Designing a minibinder around a tryptophan site

A tryptophan stood at the heart of the site, flanked by phenylalanine and leucine side chains, with lysines and an arginine toward the edges. This helical surface belonged to a tetratricopeptide repeat-containing protein from Cyanophyceae.

Target sequence: MIELLRVKRECGEVVIALFHQSLAIEEQIGNVQGKAITLWWLGGLAATKQNDPATAIIYLQQSLAILQQIRSPKAQAVQDLLNRITNE

Starting minibinder, 93 residues: MVLYFMTIIKAYRFIYEDFKEKLPDKVLDKVFKEARRMIKHITKQIKKADKIAKKGLKDKKNRKKFDKLSAKINKNKDKLGDKLQALLAMLVN

Computed backbone of the complex, before any changes:
Amino acid sequence: MIELLRVKRECGEVVIALFHQSLAIEEQIGNVQGKAITLWWLGGLAATKQNDPATAIIYLQQSLAILQQIRSPKAQAVQDLLNRITNE
Amino acid sequence: MVLYFMTIIKAYRFIYEDFKEKLPDKVLDKVFKEARRMIKHITKQIKKADKIAKKGLKDKKNRKKFDKLSAKINKNKDKLGDKLQALLAMLVN
């Protein structure tokens, strides 16, 4: 049981680290849509796996700003997630 | 590009394990059936694109095939990502 929980946590940390690597690349090459999607993932994982709503809100607000700027239909899904986290 | 897809597969497993604790196996299978199908399909498309690339991309016909398949792969990756994000959002309460 303890080993399963440790493996589950380690897998989650690897996923988050990989998304941070994706974010760095997307910023370097100017992939604005990719950056927004990666921020969306990091926000969702912060809210669920890290139980860190403050960090989640920071990431999701950045994602939403980009998605609204590029007029992506994904903006609504990110807004909905923000509303869930903030109980709105 | 390949990095993002491999990351998404790891994220799928991560989300699946959380739902496994909350759902009966039959319901769990139904909820994740489409995601598994999409992952399998994208994996086959990537293998096909790799074969096309190994033939050489300087040939115009081969390059057209590769570009067309790459666009389909990117579209399907986006759909899979959206599906998994919707599932992840359901875990927020």

Every structure and verdict on binding here was a computed prediction, untested by experiment.

The binder met the target with its first and third helices. Its Ile8, Ala11, Ile15, Leu84, Gln85 and Leu88 gathered around target Trp41, while its acidic side chains paired with target Lys8, Lys49 and Lys74. Each new design was made from the best so far, called the working design.

The first design, T7Y with L88R and A89Y, ranked far worse than the start. No reliable pose emerged. Binder Thr7 had touched target Leu18 and Phe19, Ala89 had made a backbone hydrogen bond to target Arg84, and Leu88 had nestled among target Trp41, Gly44, Leu45 and Thr48. A charged arginine probably suited that largely nonpolar hollow poorly, though either tyrosine could also have interfered.

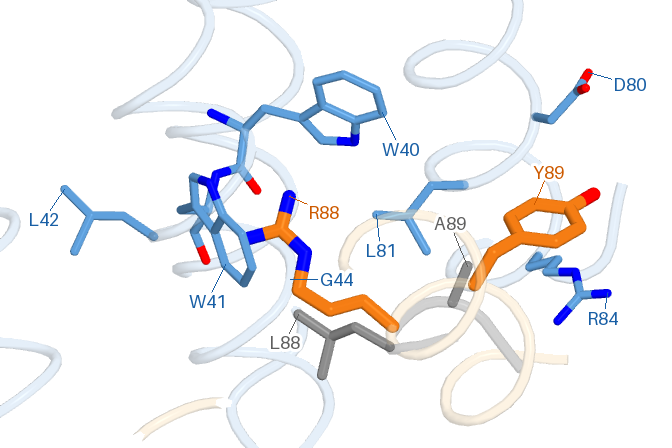
L88R and A89Y laid onto the earlier pose near target Trp41 and Arg84, with old side chains gray, new ones orange and target residues blue. Dashes in these pictures mark polar contacts in a single prediction; the description keeps to bonds found in a majority of the models.

With T7I, A35L and N93Q, the binder scored above the start, and this became the working design. Binder Ile7 kept threonine's contacts with target Leu18 and Phe19, plausibly matching those greasy partners better without a hydroxyl. Binder position 35 had no steady target contact before or after, and Gln93 only grazed target Asn87. Binder Leu3, Phe14 and Val92 gained packing, but no single mutation could be credited.

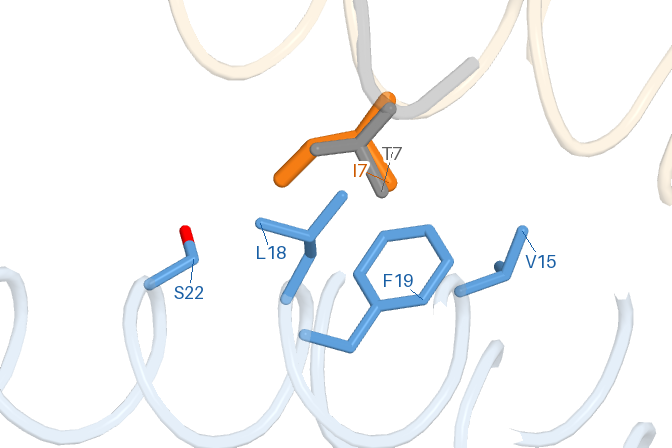
T7I beside target Leu18 and Phe19.

Pairing I15V with D18W made binding far less likely, by the model. The shorter binder Val15 lost touch with target Trp41, while Trp18 traded a salt bridge to target Lys49 for packing against that lysine and Thr48. Either loss may have mattered in this pose.

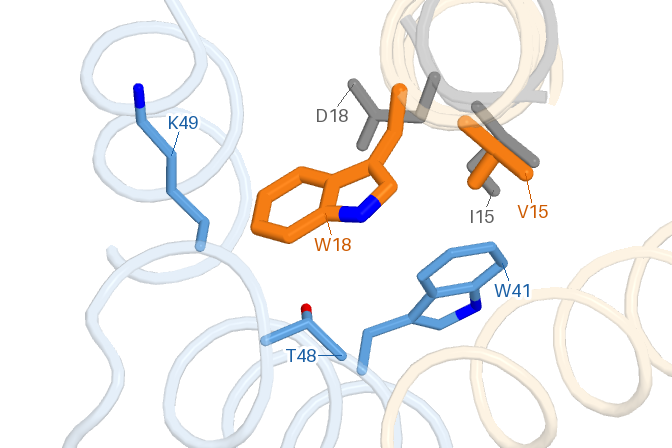
D18W and I15V with target Trp41, Thr48 and Lys49.

A design carrying I7L, A11Y and V92M scored far below the working design and could not be placed with confidence. Binder Ala11 had lain against target Trp41, and Val92 against target Arg84 and Ile85. Larger side chains may have crowded those spots, while leucine reshaped the residue that had met target Leu18 and Phe19.

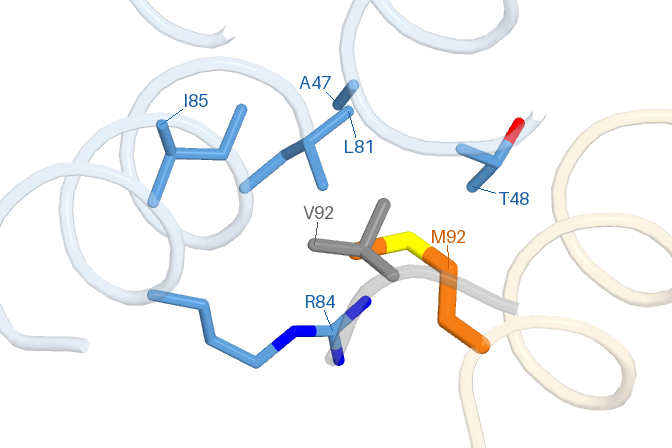
V92M near target Leu81, Arg84 and Ile85.

I15Y and V92L together ranked far worse, leaving the pose uncertain. Both enlarged binder residues that already touched the target, at its Trp41 and its Arg84 and Ile85 respectively, so excess bulk was a plausible cause.

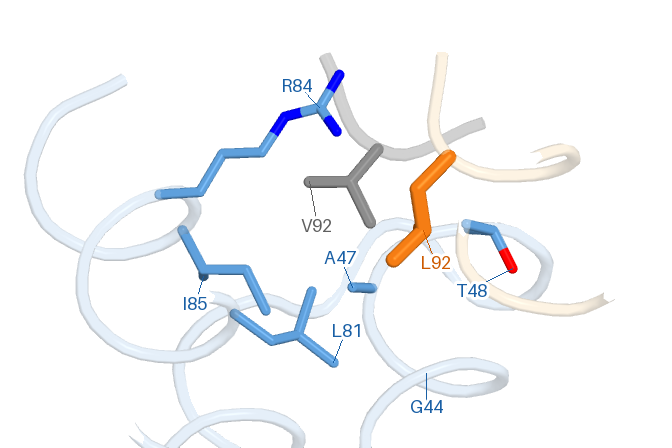
V92L near target Thr48, Arg84 and Ile85.

After D78Q and L88T, the model judged the binder far less likely to bind and found no dependable pose. Glutamine removed the charge that had paired with target Lys74. Threonine, shorter and more polar than leucine, probably could not fill the hollow beside target Trp41 and Gly44.

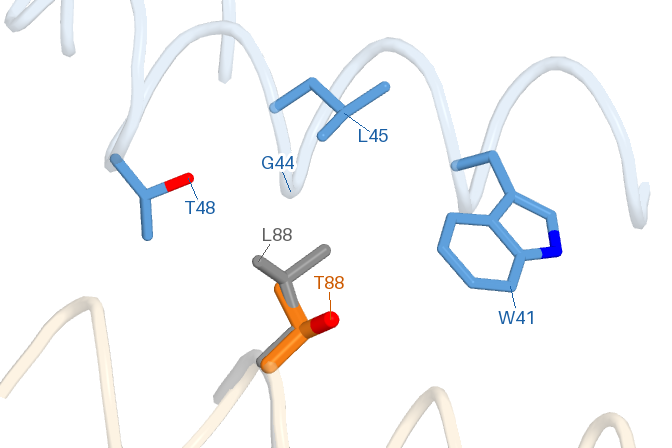
L88T laid onto the earlier pose among target Trp41, Gly44, Leu45 and Thr48.

The combination of I7M, D78Y and Q93V ranked worse. Binder Met7 kept target Leu18 and Phe19 and reached Ser22, which binder Leu3 no longer touched. Binder Val93 brushed target Arg84 instead of Asn87. Binder Tyr78 leaned on target Ile37, perhaps a poor exchange for the salt bridge to Lys74.

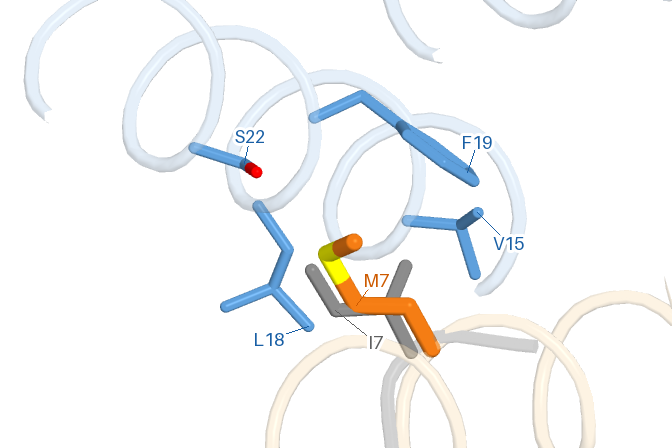
I7M with target Leu18, Phe19 and Ser22.

Q85I with L88N scored far below the working design. The binder adopted a different pose, in which its Ile85 only skimmed target Ile37 and its Asn88 hardly met target Trp41. The original pair had covered target Trp40, Trp41 and the adjoining hollow, and losing that cover probably cost the interface its anchor.

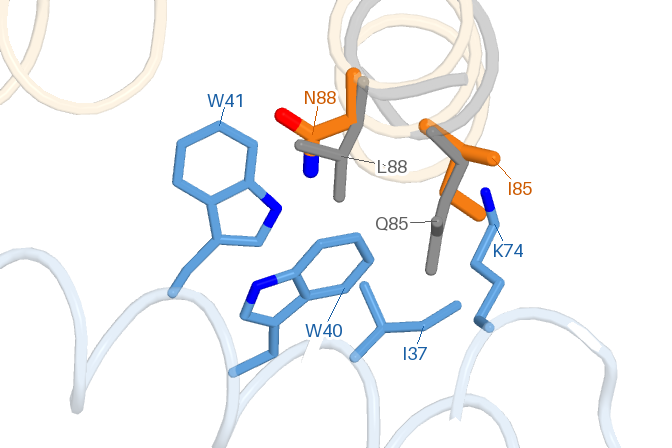
L88N and Q85I near target Ile37, Trp40 and Trp41, with the old binder laid onto the new pose.

Introducing I7V, D18W and I46V gave a design that ranked far worse. Binder Val7 still met target Leu18 and Phe19, and position 46 stayed off the interface. Binder Trp18 again replaced the salt bridge with packing against target Thr48 and Lys49. Binder Tyr4 lost both its contact with target Phe19 and its hydrogen bond to Trp41, suggesting a less well seated first helix.

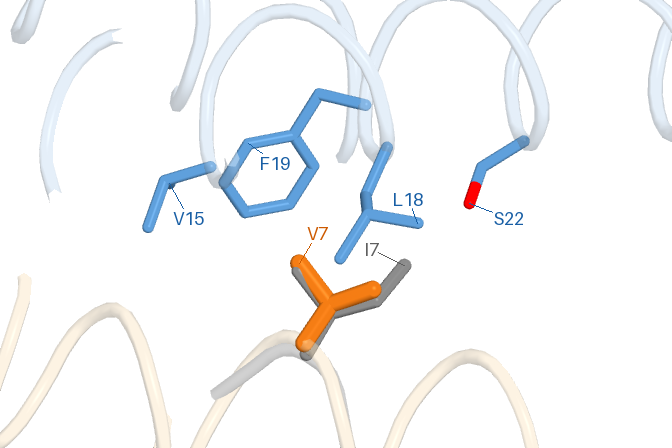
I7V beside target Leu18 and Phe19.

F14E, D18Y and M90Q left the binder far less likely to bind, by the model. Binder Glu14 gained a salt bridge to target Lys49 and a hydrogen bond to the Gly12 backbone, but gave up phenylalanine's packing against target Val15 and Leu45. Binder Tyr18 lost aspartate's salt bridge and found no steady partner, while position 90 remained marginal. The new polar contacts apparently did not repay the losses.

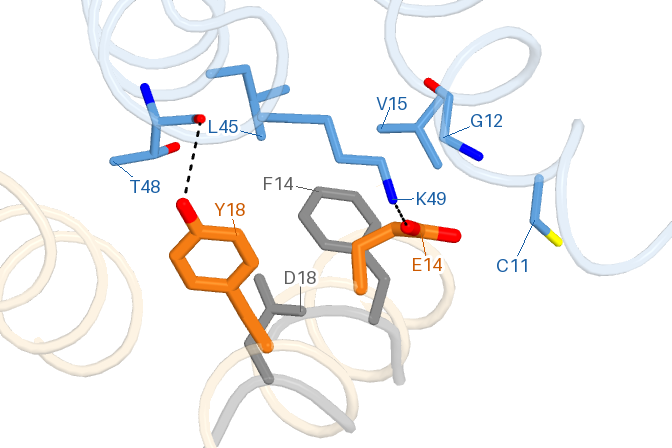
F14E and D18Y with target Gly12, Val15, Leu45 and Lys49.

M6K with D18W ranked better, and both were carried into the new working design. Binder position 6 made no steady target contact in either form, and Trp18 lay against target Lys49 in place of the salt bridge. The pose shifted, taking binder Tyr4 from target Phe19 and Ile37 to Ile25 and a hydrogen bond with Glu26. Binder Ala11 now faced target Leu18 and Phe19, and binder Tyr12 hydrogen-bonded to target Trp41. Since D18W had also appeared in two much poorer designs, its value seemed to depend on its companions and the pose. The contacts did not explain the role of M6K.

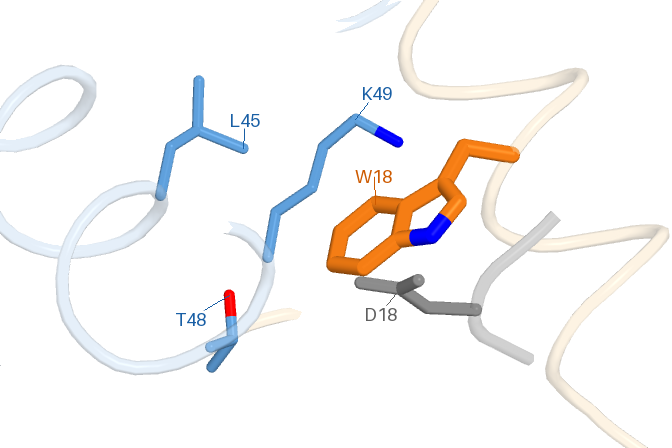
D18W near target Leu45, Thr48 and Lys49, with the old binder laid onto the new pose.

I7M, A11L and V92M scored far below this new working design, with no trustworthy pose. Binder Ile7 had fitted against target Leu18, Gln21 and Ser22, Ala11 against target Leu18 and Phe19, and Val92 against target Leu81. Longer side chains may have held both helices away from the surface.

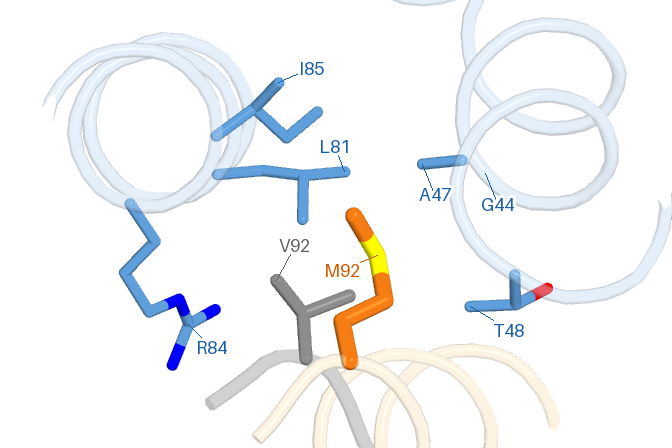
V92M among target Thr48, Leu81 and Arg84.

The model rated a design with I7L, G81Y and V92Y far less likely to bind, and its placement was unresolved. Binder Gly81 had just grazed target Trp41, and Val92 had rested on target Leu81. Aromatic rings may have been too large there, although the change at position 7 could have contributed.

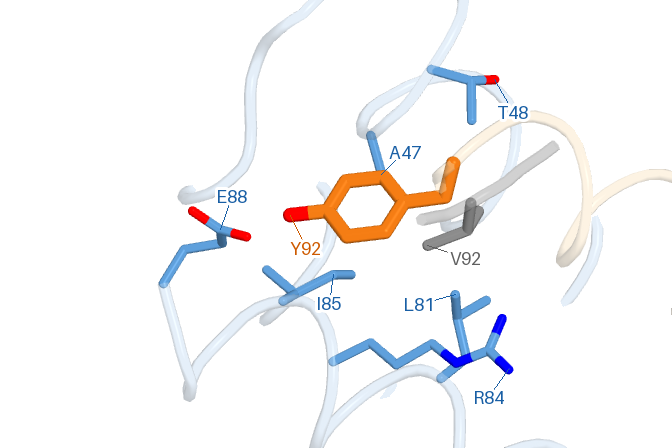
V92Y near target Leu81, Arg84 and Ile85.

I8K, E21D and Q85M ranked about level with the working design and were not kept. Where isoleucine had made only glancing contact, binder Lys8 formed a salt bridge to target Glu26 and hydrogen bonds to Ser22 and Thr38. Binder Met85 covered target Trp40 and Trp41 as glutamine had, and position 21 stayed out of contact. Losses elsewhere, including the backbone hydrogen bond from binder Val92 to target Arg84, may have offset the gains.

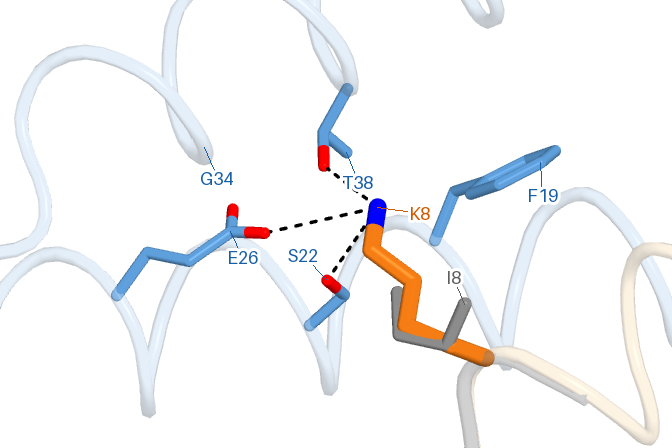
I8K with target Ser22, Glu26 and Thr38.

With I7Q, K10N and A11L, the design ranked far worse and had no convincing pose. All three original binder residues had touched target Leu18. Polar amides at positions 7 and 10 probably offered it less hydrocarbon, while leucine at 11 may have lacked room.

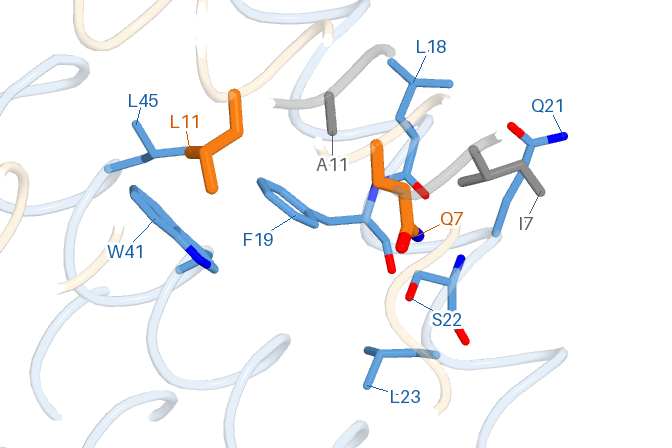
I7Q and A11L laid onto the earlier pose near target Leu18, Phe19 and Ser22.

A11S, Y12Q and L88S scored far below the working design, and no pose could be trusted. Small or polar side chains replaced the binder's cover over target Leu18, Phe19, Trp40 and Trp41. The likely cost was lost hydrophobic burial on both helices, along with tyrosine's hydrogen bond to target Trp41.

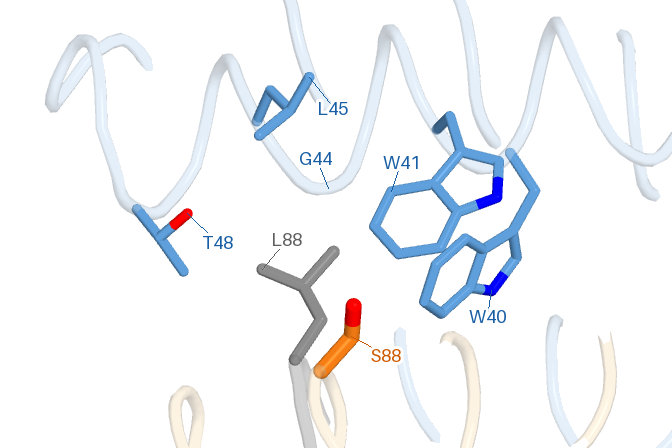
L88S laid onto the earlier pose beside target Trp40, Trp41 and Gly44.

L3M plus A89V made binding far less likely, by the model. Binder Met3 extended from target Ile25 to Gln21 and Ser22, and Val89 pressed on target Leu81 and Arg84 where alanine had made a backbone hydrogen bond. The pose shifted, however, and binder Tyr4 lost target Ile25 and Glu26. Added local packing seemingly came at the expense of the overall fit.

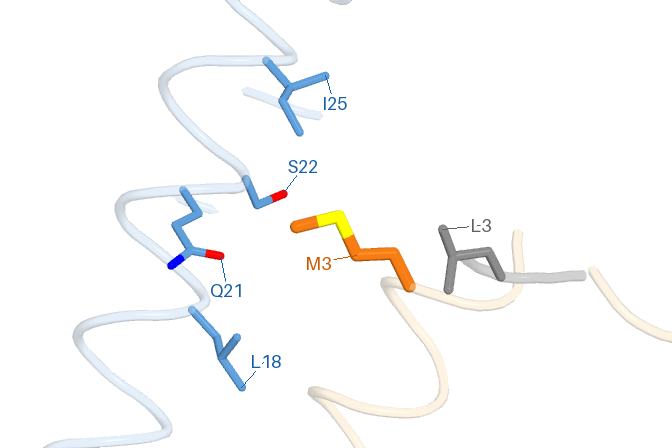
L3M near target Gln21, Ser22 and Ile25, with the old binder laid onto the new pose.

F14E, I15V and Q85M scored above the working design, and all were kept. Binder Glu14 lay against target Val14 and Val15, as phenylalanine had. Binder Val15 gave up target Val15 but retained Phe19 and Trp41, and binder Trp18 gained target Thr48. Binder Met85 kept the contacts with target Trp40 and Trp41, offering their rings a less polar, sulfur-bearing partner. Each mutation had appeared earlier in a design that brought no gain, so the shifted pose or the combination probably mattered.

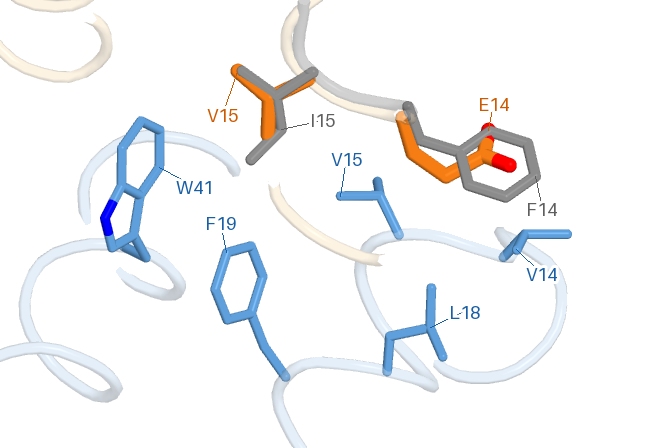
F14E and I15V with target Val14, Val15, Phe19 and Trp41.

That design was the best overall. Carrying M6K, T7I, F14E, I15V, D18W, A35L, Q85M and N93Q, it ranked far better than the start and had a confidently predicted interface.

Final sequence: MVLYFKIIIKAYREVYEWFKEKLPDKVLDKVFKELRRMIKHITKQIKKADKIAKKGLKDKKNRKKFDKLSAKINKNKDKLGDKLMALLAMLVQ

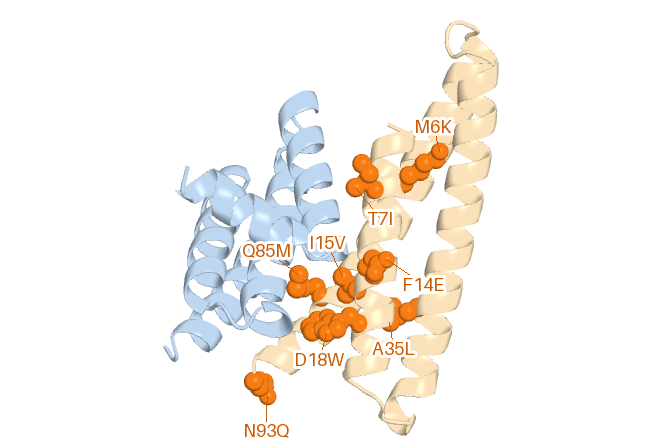
The whole final complex, with the target pale blue, the binder pale orange and side chains that differ from the start as orange spheres.

The predictions favored a close, mostly nonpolar collar around target Trp41, built from binder Tyr12, Val15, Leu84, Met85 and Leu88, with Ile7 and a small Ala11 covering the target's Leu18 and Phe19 patch. At the edges, they favored binder Tyr4 hydrogen-bonding to target Glu26 and Asn31, binder Asp82 pairing with target Lys74, and compact binder Ala89 and Val92 beside target Arg84. Binder Glu14, Val15 and Trp18 were favored only in the shifted pose.

The models disfavored designs with polar or charged replacements for binder Leu88, substitutions at Ala11 or Asp78, or extra bulk at positions 89 and 92, although these changes always came with others. Across the designs, preserving the seating of both helices appeared to matter more for predicted binding than adding new contacts.